Q: A lone arginine sits at the edge of a largely hydrophobic site on a ubiquinone biosynthesis protein from Cyanophyceae. What are the sequences of this target and the helical minibinder facing it?

Target: MQKGNLGFILKMAQTINPQIYPGRELSINLEELRQLPEGTLGRELAYFFDENGFEPLNSGDWIQRTHDIWHVLTGLSPSKDDEFILQAFTRSQVFRPSSAILVLAGLLTHKCNLQEIIKVIRSGKMAKKLIDWDVESDWATPLTEVREKLGVIPLNQKLEAMNDE

Starting binder: DDLIDELLDDVKRFLEKNDDPDDPEGEVRKFKYIVNKLFEDIGESDRKKKLRNEFFKKVNKMKDNFDLEKAFEAFRKLVKKVRKDSDDDD

Predicted structure:
């Protein structure tokens, strides 16, 4: 979210999207998360922030505040290619017109694959609603267990397997 | 293509939910904002610029009689033409 087209995506999302739980706060203490065991949700999120030079967002609606956690859950990098995939996942979970516009642009410019996007949307519809998940209760939970509980399949590995076939 | 139509339906739902019948010029501005954002993302050849400009001429003629259904049908046709143009450009 914070690099590449991040400013464009954030500005459009703030302008056109219905705001999801806009008063809900997310408390991220990076130093505490860094101390968690490897493989836990919180430790992997801290690693994601540190590896990419990102800071937690303290503005926007719940989806914007949790966007980087969605990266960790899905295994998608902050690259432009993976951001299209994450936006398709987001569109499958909630009504988010900015996500629909970005996926449409990716399809029209051949930056993303139609069959991959269809599969990502199906995967997101089968997952539990991430906006209703109490993320703070799971900082110390192993990421594999969080994914199983939420029904989230790591998308970077699944899409790579599909593309090889 | 059912997926492209579904994504376009999401955009239409946004425009319907934010409809303000007391501000038809505002509704036109919102529609143009979305179209311009899409075209910033996809880049513009001379052909795509012509297609966008023809679409904006149709929308601008509606003025105070803005009809979302007609405007959005023109937008669906624009998107299909842009997709075909992108396929031809390699």
């Amino acid at each position: 979210m914070q690099k590449g087209n991040l400013g464009f995506i954030l500005k459009m999302a703030q302008t056109i999207n219905p705001q999801i739980y806009p008063g809900r706060e997310l408390s991220i203490n990076l130093e505490e998360l860094r101390q968690l065991p490897e493989g836990t949700l919180g430790r992997e999120l801290a690693y994601f922030f540190d590896e990419n030079g990102f800071e937690p967002l303290n503005s926007g609606d719940w989806i914007q505040r949790t966007h980087d956690i969605w990266h960790v859950l899905t295994g998608l990098s902050p690259s432009k290619d993976d951001e299209f995939i994450l936006q398709a996942f987001t569109r499958s979970q909630v009504f988010r017109p900015s996500s629909a516009i970005l996926v449409l642009a990716g399809l029209l410019t051949h930056k993303c694959n139609l069959q991959e996007i269809i599969k990502v949307i199906r995967s997101g519809k089968m997952a539990k609603k991430l906006i209703d998940w109490d993320v703070e209760s799971d900082w110390a939970t192993p990421l594999t267990e969080v994914r199983e509980k939420l029904g989230v399949i790591p998308l970077n590995q699944k899409l790579e397997a599909m593309n090889d076939e | 293509d059912d997926l492209i139509d579904e994504l376009l339906d999401d955009v239409k739902r946004f425009l319907e939910k934010n409809d303000d019948p007391d501000d038809p010029e505002g509704e036109v501005r919102k529609f143009k904002y979305i179209v311009n954002k899409l075209f910033e993302d996809i880049g513009e050849s001379d052909r795509k610029k012509k297609l966008r400009n023809e679409f904006f001429k149709k929308v601008n003629k509606m003025k105070d009689n803005f009809d979302l259904e007609k405007a959005f049908e023109a937008f669906r046709k624009l998107v299909k033409k842009v997709r075909k143009d992108s396929d031809d450009d390699d």

A: That arginine is the target's Arg91, which forms salt bridges with Glu6 and Asp10 in the binder's helix 1. Helices 1 and 2 cover the target's nonpolar stretch from Ala100 to Leu108, while helix 4 reaches Leu108 and His110. All structures and outcomes here come from computation, with nothing measured at the bench.

Q: The first trial combines L3M and D10V in helix 1 with D87A in helix 4. What happens?

A: It comes out far behind in the prediction, with no reliable binding arrangement. Originally, Leu3 rests against the target's Leu107, Leu114 and Ile117, Asp10 pairs with Arg91, and Asp87 hydrogen-bonds to His110. Valine and alanine cannot supply those polar interactions, but the blame cannot be assigned to one edit.

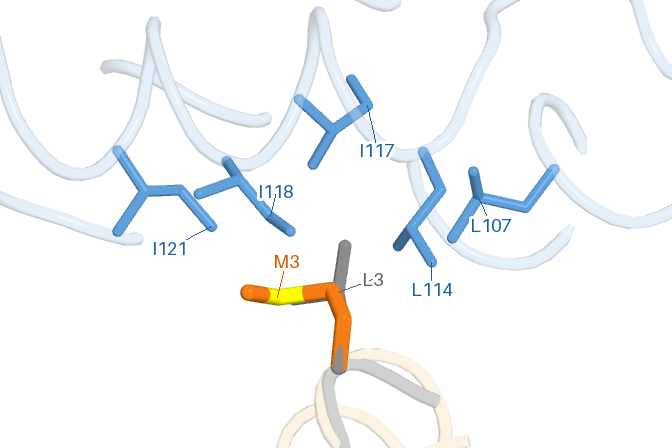
L3M near the target's Leu107, Leu114 and Ile117, with the old side chain gray, the new one orange and target residues blue. These views use one predicted model apiece and draw its polar contacts as dashes; only those that persist from model to model count as bonds in the text.

Q: What about I42F, in helix 2?

A: The prediction puts it behind. Ile42 touches the target's Ala105 and Thr109, whereas phenylalanine keeps only Thr109. The binder's Leu8 and Asp41 also lose contacts, although Ile4 gains one. The ring may be too bulky to settle here.

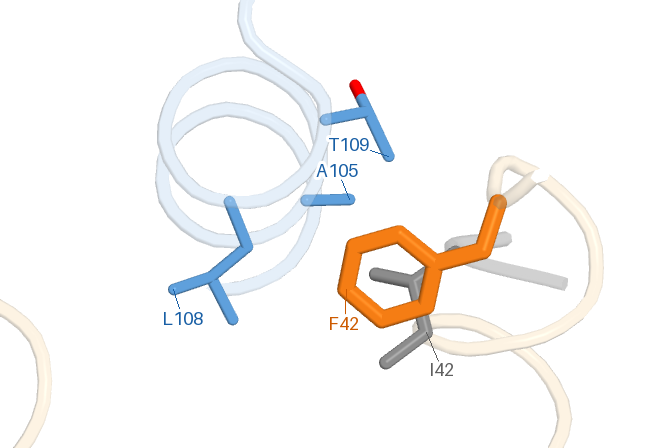
I42F with the target's Ala105, Leu108 and Thr109.

Q: And L3R?

A: It falls far behind, and the model finds no convincing placement for the binder. Arginine brings a charge to the greasy patch formed by the target's Leu107, Leu114 and Ile117, which probably cannot compensate for burying it.

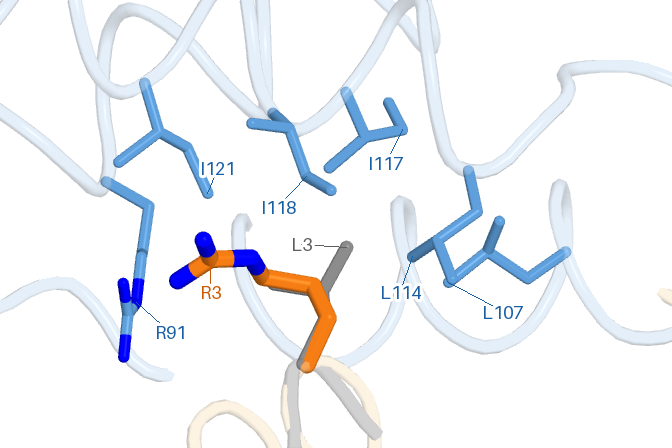
L3R among the target's Arg91, Leu107, Leu114 and Ile117.

Q: How does I34V, in helix 2, fare?

A: It comes out ahead in the prediction and becomes the working design. Valine is one carbon smaller than isoleucine, and both touch the target's Ile101, so the contacts leave the gain unexplained.

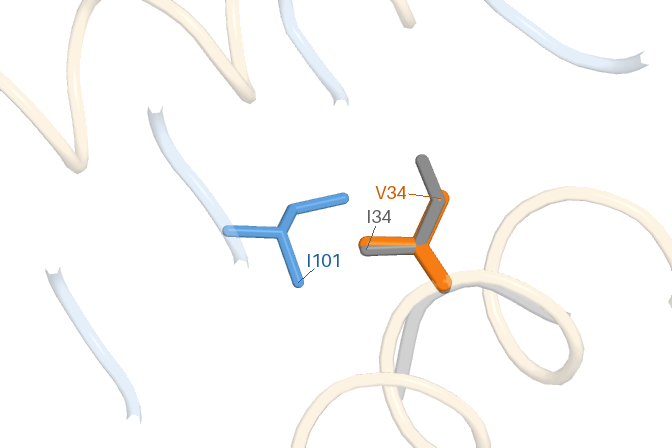
I34V beside the target's Ile101.

Q: With Val34 in place, what does I42F do?

A: It lands behind the working design. The ring keeps the target's Ala105 and Thr109 and reaches Phe84 and Lys111, but leaves Leu108. Elsewhere, Ser86 gains a contact, Leu3 and Tyr33 lose some packing, and Asp87 loses its hydrogen bond to the target's His110. New neighbors for one residue may come at the expense of the overall fit.

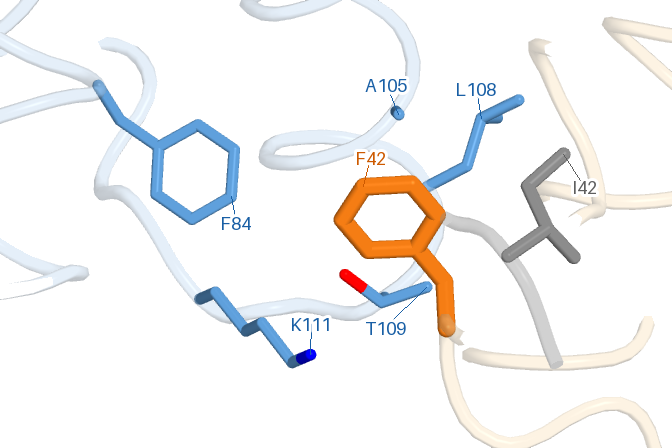
I42F with the target's Phe84, Ala105, Leu108, Thr109 and Lys111.

Q: What comes of V82Y, in helix 4?

A: This edit is predicted to come out behind. Valine and tyrosine both lie against the target's Leu108, so the larger side chain gains no new partner. The contacts give no clear reason for the drop.

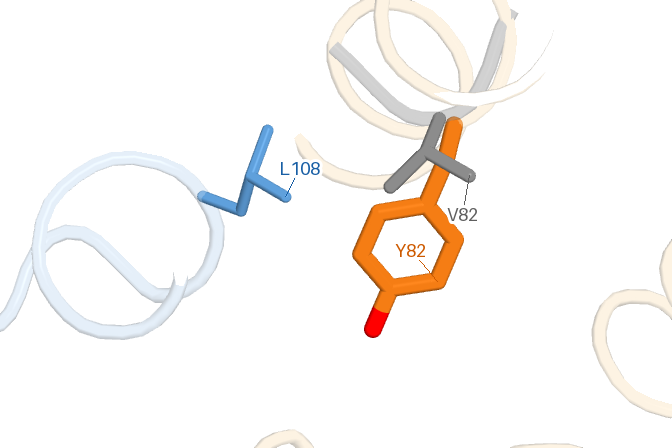
V82Y next to the target's Leu108.

Q: Suppose L7I in helix 1 joins Y33H and L38F in helix 2?

A: The combination ends up far behind. Ile7 keeps the target's Ala100 and Leu104 but loses Arg91 and Val103. His33 retains tyrosine's partners, Thr15 and Ile16, while Phe38 loses Ala105. The binder's Phe14 and Lys37 gain contacts, but the salt bridge from Glu6 disappears and Asp10 and Arg13 lose packing. Helix 1 may sit less well, though no edit is isolated.

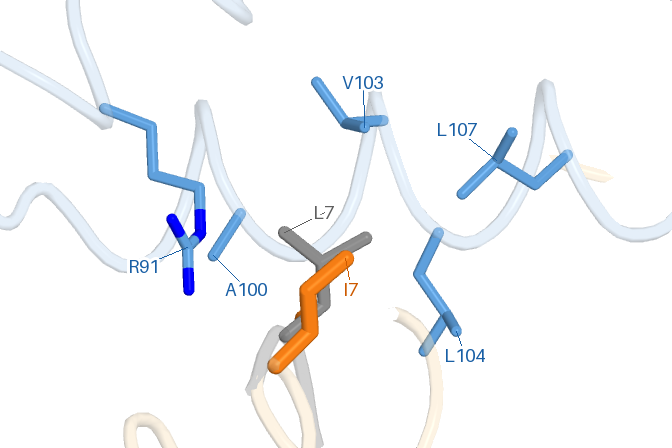
L7I with the target's Arg91, Ala100, Val103 and Leu104.

Q: What is the result of E6Q?

A: It comes out about level in the prediction and is not kept. Neutral glutamine only grazes the target's Arg91, where glutamate makes a salt bridge. That bridge seems dispensable, perhaps because Asp10 also pairs with the arginine.

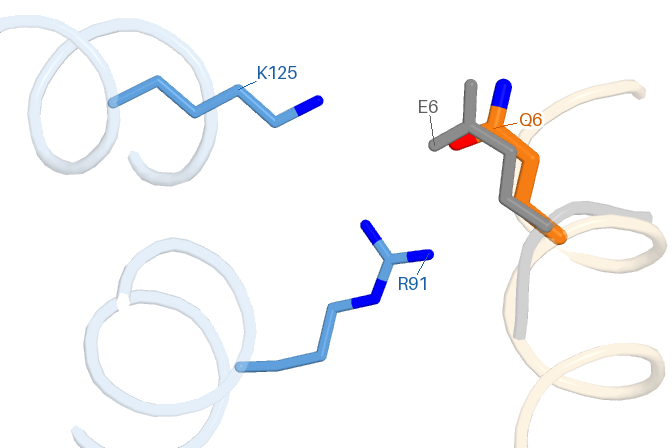
E6Q near the target's Arg91 and Lys125.

Q: How do K30M, L38I and D41F, all in helix 2, work together?

A: The prediction places them ahead, and all three enter the working design. Met30 brushes the target's Thr15 and Ile16, where lysine has no lasting contact. Ile38 keeps Ile101 but gives up Leu104, Ala105 and Leu108. Phe41 settles against Leu102, replacing aspartate's contacts with Phe8 and Ala105 and its backbone hydrogen bond to Lys111. Removing charges beside a nonpolar surface plausibly helps, but the credit belongs to the set.

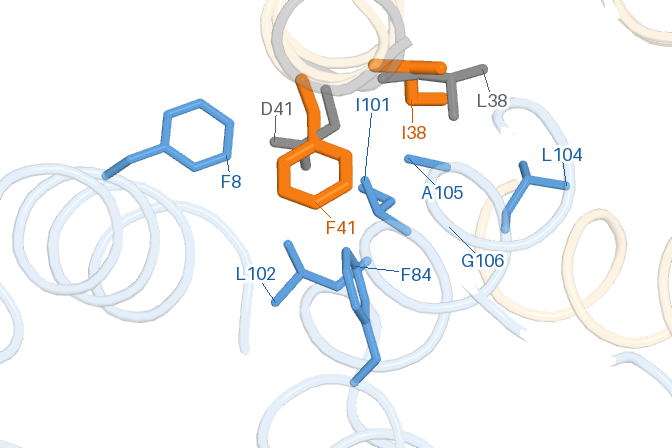
D41F and L38I with the target's Phe8, Ile101, Leu102, Leu104 and Ala105.

Q: What follows from E6A, K37T and I42F?

A: They come out far behind in the prediction. Ala6 cannot form a salt bridge with the target's Arg91, Thr37 keeps Met12 and adds Phe8, and Phe42 loses Ala105. Since Glu6 tolerates glutamine, the missing bridge is unlikely to be the whole explanation.

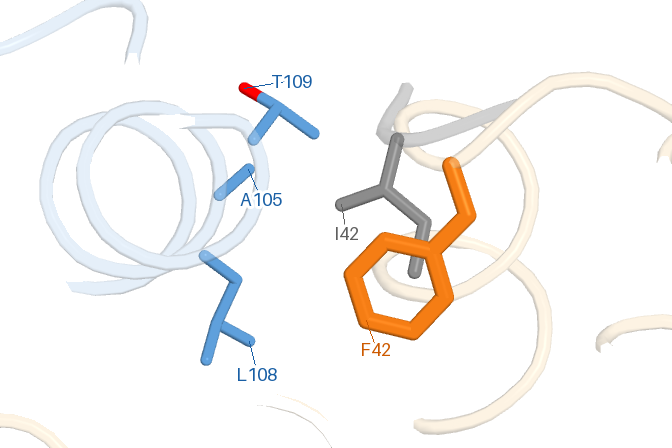
I42F beside the target's Ala105, Leu108 and Thr109.

Q: And I42F alone, now that its neighbor is Phe41?

A: It trails the working design. Phenylalanine holds the target's Leu108 but loses Ala105 and Thr109. In helix 4, Ser86 exchanges its hydrogen bond to the Leu108 backbone for contact with His110, and Arg83 bonds to the Leu107 backbone. Compact, branched isoleucine appears to fit this spot better than a flat ring.

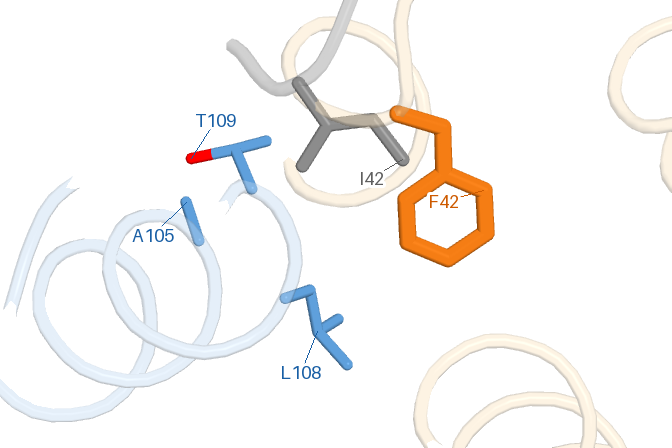
I42F and the target's Ala105, Leu108 and Thr109.

Q: What if I42F comes with K81E in helix 4 and D90N at the binder's tail?

A: That design finishes far behind in the prediction. Phe42 loses the target's Ala105, and position 81 has no regular target partner either way. Asn90 merely skims His110, to which aspartate hydrogen-bonds. That loss or the charge reversal at 81 could add to the cost of the ring.

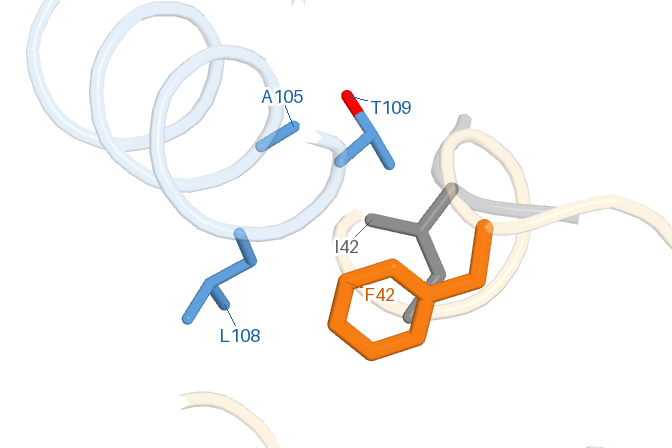
I42F facing the target's Ala105, Leu108 and Thr109.

Q: Where do M30T, F41I and D90S leave things?

A: They come out roughly even with the working design, which stays unchanged. Thr30 and Ser90 make no persistent target contact, while Ile41 keeps the target's Leu102 and adds Phe8, Met12 and Ala105. Either the changes offset each other or each matters little, and position 41 apparently need not be aromatic.

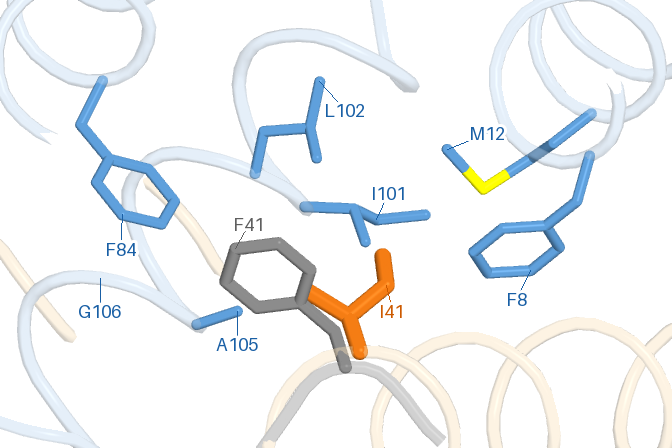
F41I with the target's Phe8, Met12, Leu102 and Ala105.

Q: What about E6Y, L7Y and V11I, all in helix 1?

A: The predicted result is about level, so they are not carried forward. Tyr6 gives up the salt bridge and lightly touches the target's Ile121 and Lys125. Tyr7 keeps Arg91, Ala100 and Val103 while trading Leu104 for Leu107, and Ile11 adds Ala100 to Ile101. This face seems to accept larger side chains, with no net benefit.

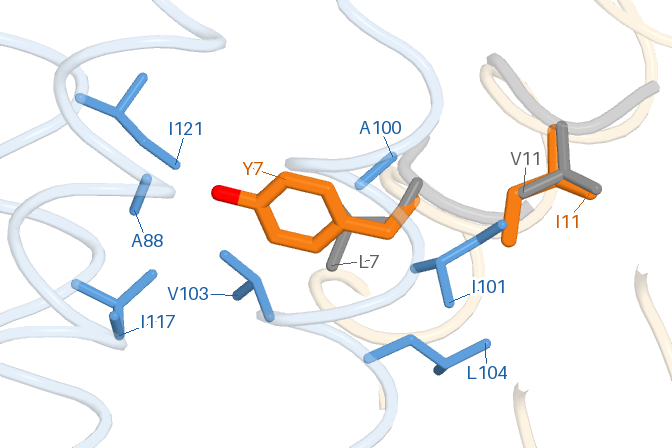
L7Y and V11I with the target's Ala100, Ile101, Val103 and Leu104.

Q: How do F14W, E40D and S86D, spread over helices 1, 2 and 4, turn out?

A: The prediction leaves them far behind. Trp14 keeps the target's Ile16 and Pro97 and adds a hydrogen bond to the Ile16 backbone. Asp40 loses a faint contact with Phe8, and the binder's Ile38 comes away from Ile101. Asp86 touches His110 but loses serine's bond to the Leu108 backbone, possibly because a carboxylate cannot donate a hydrogen to a carbonyl. The individual effects cannot be separated.

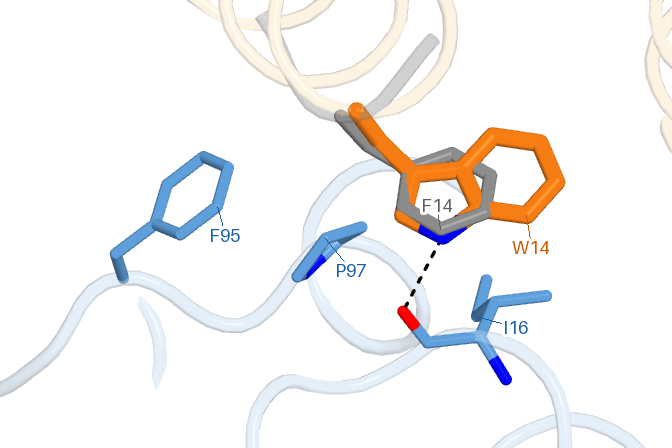
F14W with the target's Ile16, Phe95 and Pro97.

Q: Which design is best overall?

A: The one carrying K30M, I34V, L38I and D41F, which comes out ahead of the start and has a confidently predicted interface.

Final binder: DDLIDELLDDVKRFLEKNDDPDDPEGEVRMFKYVVNKIFEFIGESDRKKKLRNEFFKKVNKMKDNFDLEKAFEAFRKLVKKVRKDSDDDD

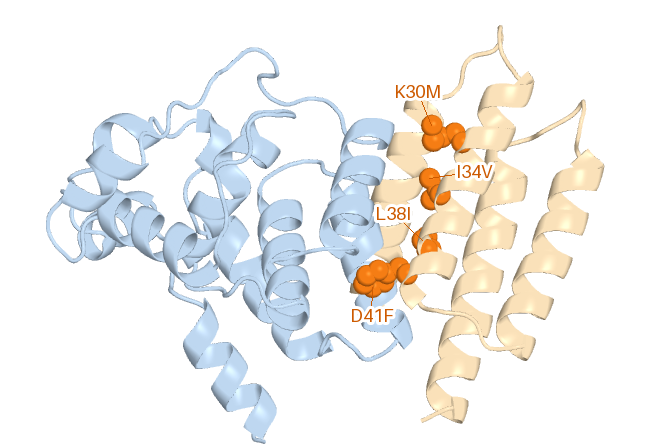
The whole final complex, with the target pale blue, the binder pale orange and side chains that differ from the start as orange spheres.

Q: What does this target want from a binder?

A: The predictions favor a hydrophobic face with polar edges. In helix 1, Leu3 covers the target's Leu107, Leu114 and Ile117, with nonpolar residues at 4, 7, 8, 11 and 14 extending the surface toward Pro97. In helix 2, they favor valine at 34 and isoleucine at 42 and, as a group, an uncharged residue at 30, isoleucine at 38 and phenylalanine or isoleucine at 41.

At the edges, the best design retains Asp10 against the target's Arg91, Ser86 against the Leu108 backbone, and Asp87 and Asp90 against His110, although none is tested alone. Position 6 is tolerant. The predictions argue against arginine at 3, phenylalanine at 42 and tyrosine at 82, and against assuming that more contacts mean a better fit.